# Shaping an antibody interface on RsfS

The surface this antibody covers on RsfS, the ribosomal silencing factor from Erysipelotrichaceae, is a stretch of beta sheet bordered by helices and loops. It combines aromatic and aliphatic side chains with acidic groups and exposed backbone.

Target sequence: MNQTLETILKSIDKAKGYNTIVYDFNKFNPFIDYVVITTASNLRQVNALADYIREDLLKEQLPLKHIEGNKESKWVLVDADSVVVHIFEENERSVYALEKLYAGCDRVNF

Starting antibody Fv: VH: QVQLVQSGAEVKKPGASVKVSCKASGYTSIFTIAHWVRQAPGQGLEWMGRIPTYAGETKYAPRLQDRVTMTRDTSTSTVYMELSSLRSEDTAVYYCARLDLKVYYKFYWGQGTTVTVSS VL: DVVMTQSPLSLPVTLGQPASISCKSSQSLDESFFGTNLNWFQQRPGQSPRRLIYEASNRDSGVPDRFSGSGSGTDFTLKISRVEAEDVGVYYCMQSVQDPYTFGQGTRLEIK

The two are predicted to dock like this:
């Protein structure tokens, strides 16, 4: 349905992101349709996930507004306009707090 | 309209600690990172560190990492910076700033907090 | 640490004339998927800083289009096409590519 979300989920699968959760965000923000959380096993994989998502969005001519982070970041945010992706290194426990914040959102099966 | 309001000016003796608060009022995205930046009188800007306001890793400038602690209270939309073992060269205006990571990518600044360290 | 070097440090400008500020980094600020994380800030007298430019060339919201940023790698420029009285202040570049984030020394813009 949402081409941006579908592209992102395929990119995550290719780059071996795991524990991926999708939240429907329409009730919480008029500018965001979906929030995606995914996990990487190390910093190198965090960076690879961000890069795969960036490349695939560009190939499909889909919006990519910003990637927040640097090469040392255990938490990277990808702003794909209607979809926001959080990429966490597996030992970054703060992901748990995001899941609690989003507990009121409907989860999207994929 | 977002406003960042910092705690008031402080005068401290060498060796003491100071804790500066920064509260966001108005609507903010949950996707923000708070930065602390200080400016000694007549000098440029020095980045002290960052703390994501909800989730994520706190980072400190290596020069300060043994003396600075940043914390957050998400229930009050407040972040804190504590600097211990104060020296005269810590006299500065301390700014908090929040980077909104979402649409428009806005960067908000507090009014600054003057900390004076003198004997 | 990445050293950020600005020039000039003092920039007197006639109202209505262009101004240009250079910022040079001790290493490349290009990070392929994170972009070129060079920022420009303005600090008017007695005020908090505000961001003008991010990712080398993107204007922040509410920043007049007379401000523009350019550059890549290690060499960056902030331009003001026509200086106005409200532009008086100190301008800083900052890299946000690696920790610690570091600022240039500042460029003081004054109307002569």
């Amino acid at each position: 349905m949402n081409q941006t979300l579908e592209t992102i989920l395929k990119s995550i699968d290719k780059a071996k992101g795991y524990n991926t959760i999708v939240y429907d965000f329409n009730k919480f923000n008029p500018f965001i349709d979906y929030v995606v959380i995914t996990t990487a096993s190390n910093l190198r994989q965090v960076n690879a996930l961000a890069d795969y998502i960036r490349e695939d969005l560009l190939k499909e001519q889909l919006p990519l507004k910003h990637i927040e982070g640097n090469k040392e970041s255990k938490w990277v945010l990808v702003d794909a306009d209607s979809v926001v992706v959080h990429i966490f290194e597996e030992n970054e426990r703060s992901v748990y707090a995001l899941e609690k914040l989003y507990a009121g959102c409907d989860r999207v099966n994929f | 309209q977002v406003q960042l309001v910092q705690s008031g000016a402080e005068v401290k003796k060498p060796g003491a600690s100071v804790k500066v608060s920064c509260k966001a009022s108005g609507y903010t995205s949950i996707f923000t990172i708070a930065h602390w930046v200080r400016q000694a009188p007549g000098q440029g800007l020095e980045w002290m560190g960052r703390i994501p306001t909800y989730a994520g890793e706190t980072k400190y400038a290596p020069r300060l990492q043994d003396r600075v602690t940043m914390t957050r209270d998400t229930s009050t939309s407040t972040v804190y910076m504590e600097l211990s073992s104060l020296r005269s060269e810590d006299t500065a205006v301390y700014y908090c700033a929040r980077l909104d990571l979402k649409v428009y990518y806005k960067f908000y600044w507090g009014q600054g907090t003057t900390v004076t360290v003198s004997s | 640490d990445v050293v950020m070097t600005q020039s000039p440090l003092s920039l007197p400008v006639t109202l209505g004339q262009p101004a240009s500020i250079s910022c040079k980094s001790s290493q490349s600020l290009d990070e392929s998927f994170f972009g070129t994380n060079l920022n420009w800030f303005q600090q008017r007298p007695g005020q908090s800083p505000r961001r003008l430019i991010y990712e080398a060339s993107n204007r922040d919201s509410g920043v007049p289009d007379r401000f523009s940023g350019s550059g890549s790698g290690t060499d960056f420029t902030l331009k003001i096409s026509r200086v106005e009285a409200e532009d008086v202040g100190v301008y800083y570049c900052m890299q946000s590519v690696q920790d610690p984030y570091t600022f240039g020394q500042g460029t003081r813009l004054e109307i002569k």

All structures and outcomes here come from computer prediction, with nothing measured in a lab. Each variant is built on and compared with the reference, the best design so far. Binder residues carry a VH or VL prefix, and unprefixed residues belong to the target. Numbering runs sequentially along each chain instead of following an antibody scheme.

## 1. VH Y54F and VH A55F

The predicted consequence of VH Y54F with VH A55F for complex formation is essentially no difference. In CDR-H2, VH Y54 rests against L101, whereas VH F54 meets W75 and L98. VH F55 keeps the alanine's contact with S94 and trades L98 for W75 and F88.

The new rings reach the target's aromatic residues without a net benefit, so the starting design remains the reference.

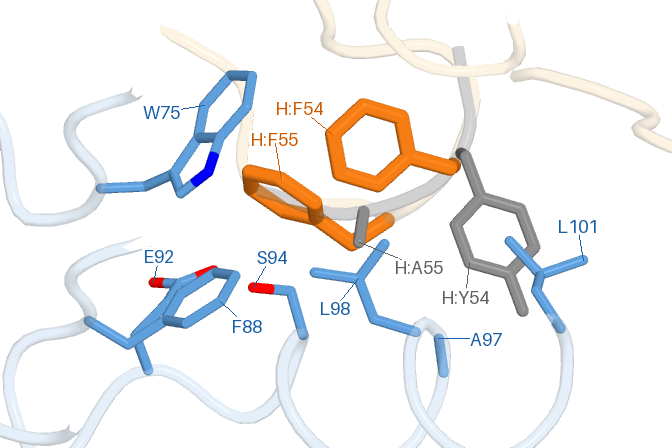
VH Y54F and VH A55F near W75, F88, S94 and L98, with old side chains gray, new ones orange and target residues blue. Dashes in these pictures mark polar contacts in a single prediction; the description keeps to bonds found in a majority of the models.

## 2. VH D100R

The VH D100R variant is predicted to be a weaker binder than the reference. The original CDR-H3 aspartate has no consistent contact with the target, and the arginine cannot be placed reliably. Contacts therefore do not explain the cost of this charge reversal, and the aspartate stays.

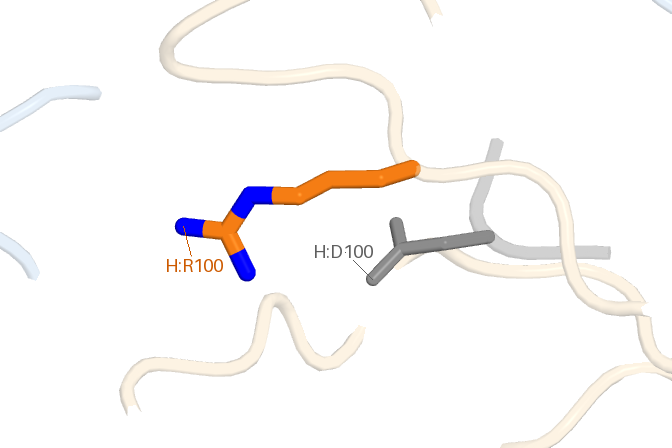
VH D100R, with no target residue near enough to draw.

## 3. VH Y54F

With VH Y54F alone in place, the binder is expected to outbind the reference. Without its hydroxyl, the ring leaves L101 and settles against W75 and H86 on the sheet. Nearby, VH I30 picks up F25 and VH F31 picks up I32.

A less polar ring probably fits this patch more easily. Since the same substitution brings no gain in variant 1, VH A55F seems to cancel its benefit there. VH Y54F is carried forward in the new reference.

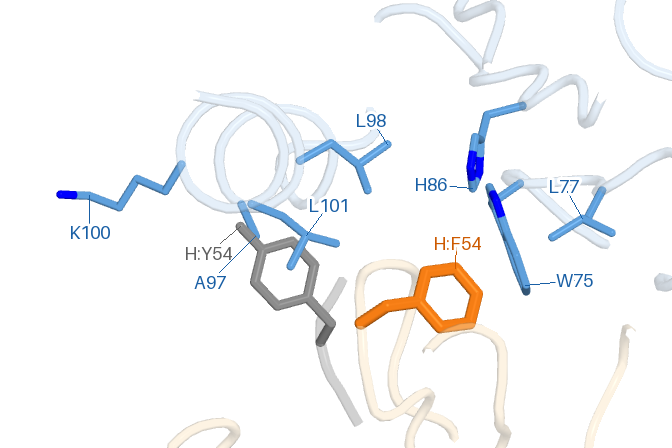
VH Y54F beside W75, H86 and L101.

## 4. VH K102L

Carrying VH K102L, the design is predicted to bind worse than the reference. This CDR-H3 lysine lies against I32 and V84, forms a salt bridge with D79 and donates a hydrogen bond to the backbone of D81. Leucine retains only the contact with V84.

The lysine's charged tip appears to be worth keeping, even with the positive K65 close by.

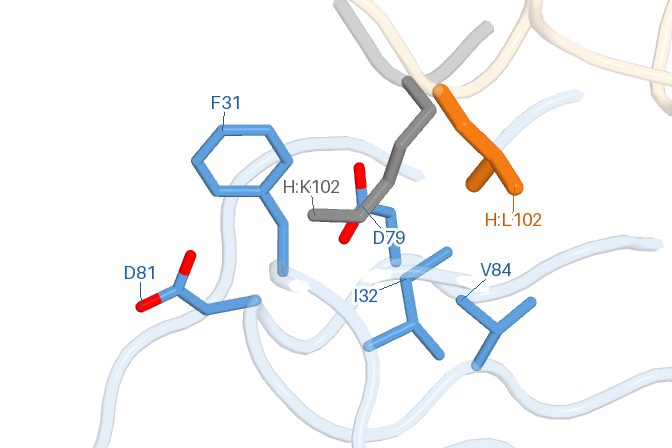
VH K102L among I32, D79, D81 and V84.

## 5. VH L101A

Given VH L101A, the binder is expected to hold the target less well. Alanine still touches E68, as the CDR-H3 leucine does, but contacts shift elsewhere: VH I33 and VH F54 both lose W75, while VH A55 gains it.

The leucine's bulk may support the surrounding packing, and it remains in the reference.

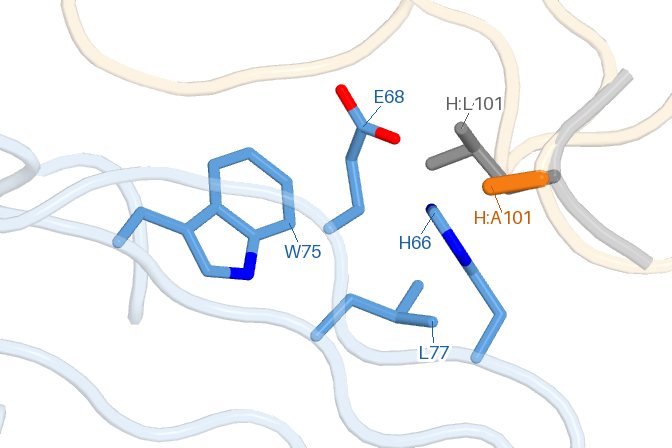
VH L101A near E68, W75 and L77.

## 6. VH Y105H

For VH Y105H, the computed effect on complex formation is about nil. The CDR-H3 tyrosine leans on H66 and hydrogen bonds to H66 and E68, whereas histidine makes no lasting contact.

Neighboring VH Y104 now meets H66, which may make up for the loss. The substitution is not carried forward.

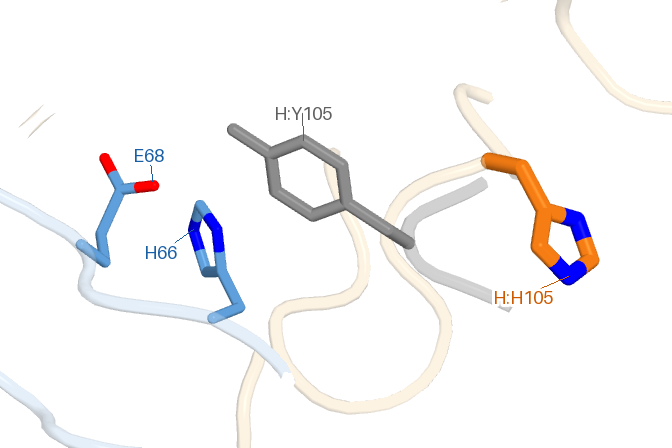
VH Y105H next to H66 and E68.

## 7. VH K102Y

The VH K102Y variant is modelled as a weaker binder than the reference. Tyrosine preserves the packing against I32 and V84 but gives up the D79 salt bridge and the bond to the D81 backbone. A new hydrogen bond from VH Y105 to D79 does not rescue it.

As with leucine, the likely problem is the missing ammonium group, so lysine stays.

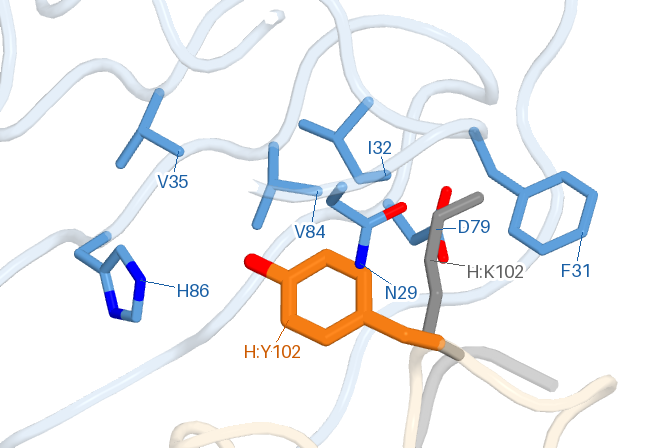
VH K102Y with I32, D79 and V84.

## 8. VL N37K

With VL N37K in place, the binder is predicted to outperform the reference. The CDR-L1 asparagine only grazes G69, while the longer lysine hydrogen bonds to its backbone. VL E31 also gains contacts with N70 and K71, including a hydrogen bond to the K71 backbone.

The extra reach plausibly helps secure CDR-L1 against this target loop. VL N37K joins the reference.

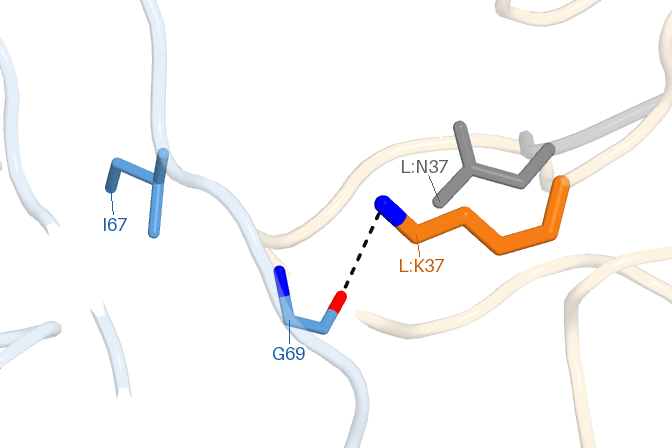
VL N37K near I67 and G69.

## 9. VH L99V and VH L101R

Carrying both VH L99V and VH L101R, the design is computed to bind worse than the reference. In CDR-H3, VH V99 loses the leucine's glancing contact with E68. VH R101 still meets E68 and L77 but exchanges packing on W75 for a hydrogen bond to its backbone. Next door, VH K102 loses its bond to D81.

Arginine may suit this partly hydrophobic spot poorly, but neither substitution is tested alone. Both are dropped.

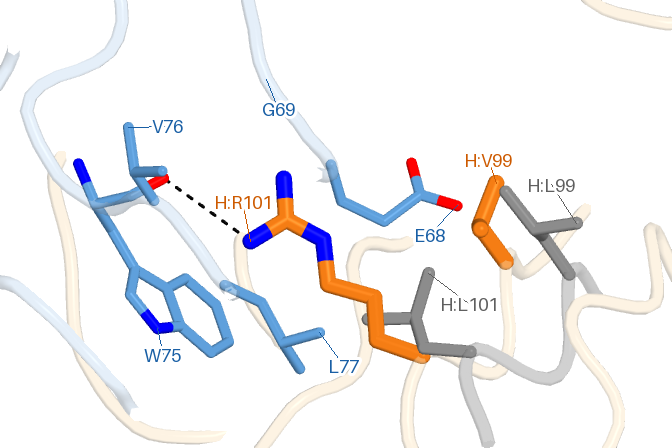
VH L99V and VH L101R beside E68, W75 and L77.

## 10. VH I33E

If the binder is given VH I33E, weaker binding is expected. The CDR-H1 isoleucine sits against W75, whereas glutamate loses that contact and brings a negative charge close to E68. VH L101 also comes away from W75.

Repulsion and lost hydrophobic packing probably both contribute, and the reference is unchanged.

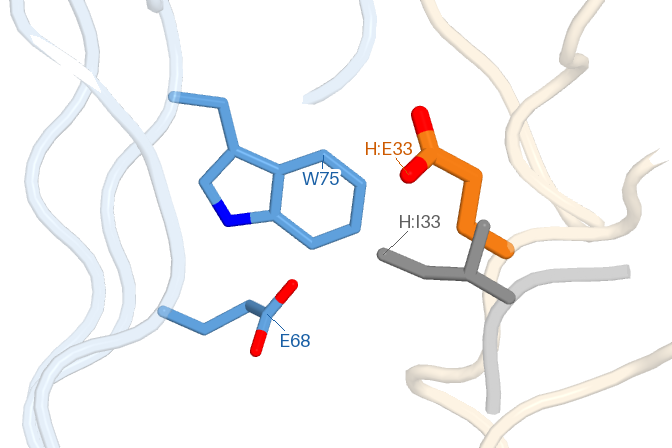
VH I33E with E68 and W75.

## 11. VH P52I and VH A55L

The predicted consequence of VH P52I with VH A55L is a large gain in complex formation. In the reference, VH P52 has no steady partner on the target, while VH I52 reaches W75. VH L55 keeps the alanine's contacts with S94 and L98 and adds W75 and F88.

These aliphatic side chains seem to fill the hydrophobic space between CDR-H2, the sheet and the adjoining helix. Unlike VH F55 in variant 1, leucine retains L98, although the gain cannot be assigned to either substitution alone. Both enter the reference.

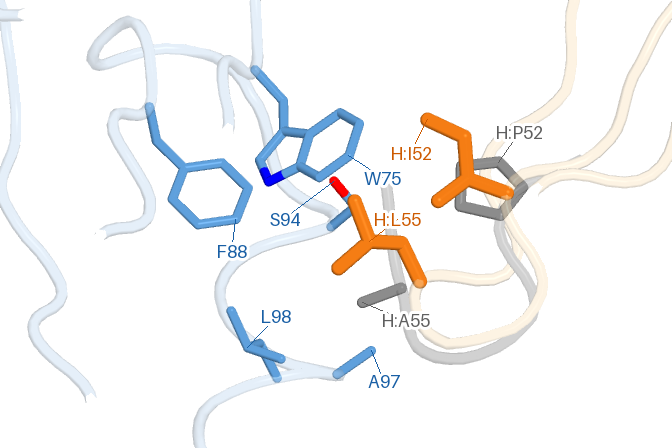
VH P52I and VH A55L among W75, F88, S94 and L98.

## 12. VL F33V

The VL F33V variant is about level with the reference in predicted binding. The CDR-L1 phenylalanine spans N47, A50, D51 and R54 on a helix and reaches I67. Valine touches just A50 and D51.

A large ring may add little on this mostly polar surface, or new contacts elsewhere, such as VH I33 with W75, may compensate. The reference keeps phenylalanine.

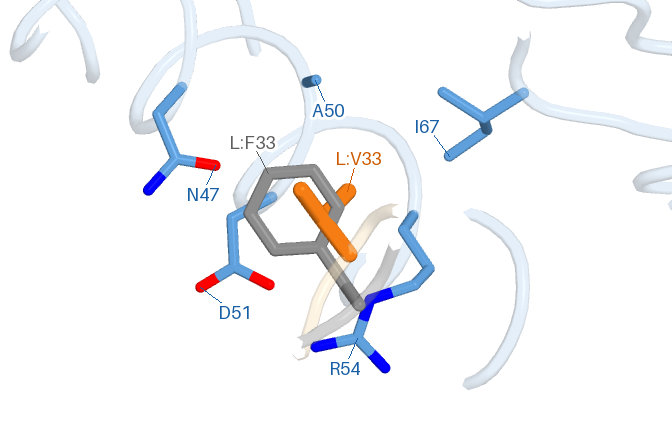
VL F33V alongside N47, A50, D51, R54 and I67.

## 13. VH F31L

With VH F31L in place, the binder is expected to roughly match the reference. The CDR-H1 phenylalanine rests on L77, V84 and H86, and leucine merely brushes these and their neighbors.

The contacts do not show why looser packing is tolerated here. The substitution is not kept.

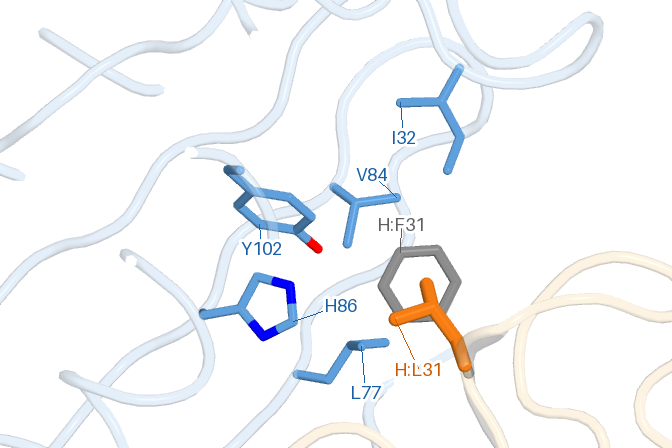
VH F31L near L77, V84 and H86.

## 14. VL F34H

Carrying VL F34H, the design is predicted to bind less well than the reference. The CDR-L1 phenylalanine nestles among N47, I67, V76 and the loop from G69 to K71. Histidine hydrogen bonds to N47 and the G69 backbone but loses I67, K71 and V76.

The new polar bonds apparently cannot replace the hydrophobic contact, so phenylalanine stays.

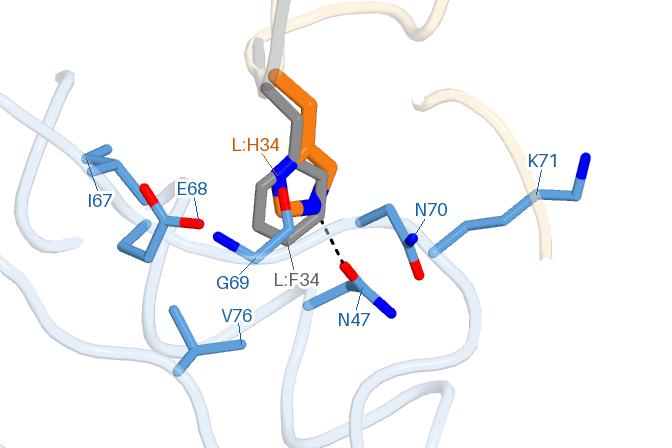
VL F34H with N47, I67, G69, K71 and V76.

## The top-ranked design

Variant 11 ranks highest, combining VH P52I, VH Y54F, VH A55L and VL N37K. It is predicted to bind far better than the starting design, and its interface is modelled with confidence.

Final sequence: VH: QVQLVQSGAEVKKPGASVKVSCKASGYTSIFTIAHWVRQAPGQGLEWMGRIITFLGETKYAPRLQDRVTMTRDTSTSTVYMELSSLRSEDTAVYYCARLDLKVYYKFYWGQGTTVTVSS VL: DVVMTQSPLSLPVTLGQPASISCKSSQSLDESFFGTKLNWFQQRPGQSPRRLIYEASNRDSGVPDRFSGSGSGTDFTLKISRVEAEDVGVYYCMQSVQDPYTFGQGTRLEIK

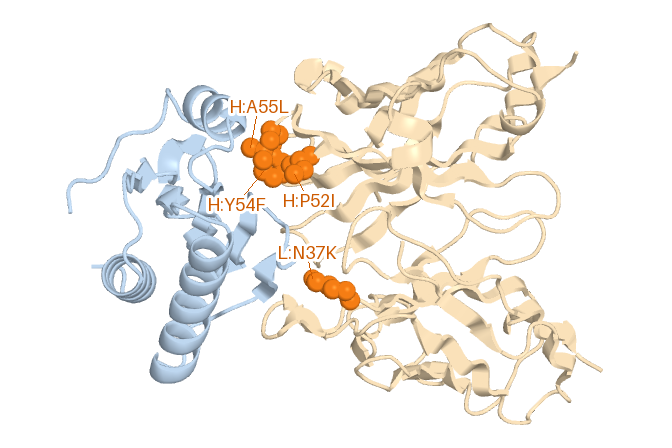
The whole final complex, with the target pale blue, the binder pale orange and side chains that differ from the start as orange spheres.

## What RsfS wants from a binder

The predictions favor hydrophobic packing around W75 and the neighboring H86, F88 and L98. That means phenylalanine at VH 54 and the pairing of isoleucine at VH 52 with leucine at VH 55, supported by VH I33 and VH L101. VL F34 supplies another nonpolar contact at I67 and V76.

They also favor lysines that reach specific partners: VH K102 for D79 and the D81 backbone, and VL K37 for the G69 backbone. VH 31, VH 105 and VL 33 look more forgiving, each tolerating the smaller side chain tried.

The changes to avoid, by these predictions, are an acid at VH 33 near E68, a neutral side chain at VH 102, alanine at VH 101, histidine at VL 34, arginine at VH 100, and VH L99V combined with VH L101R. Hydrophobic bulk also has to fit, since phenylalanine at VH 55 appears to erase the gain from VH Y54F.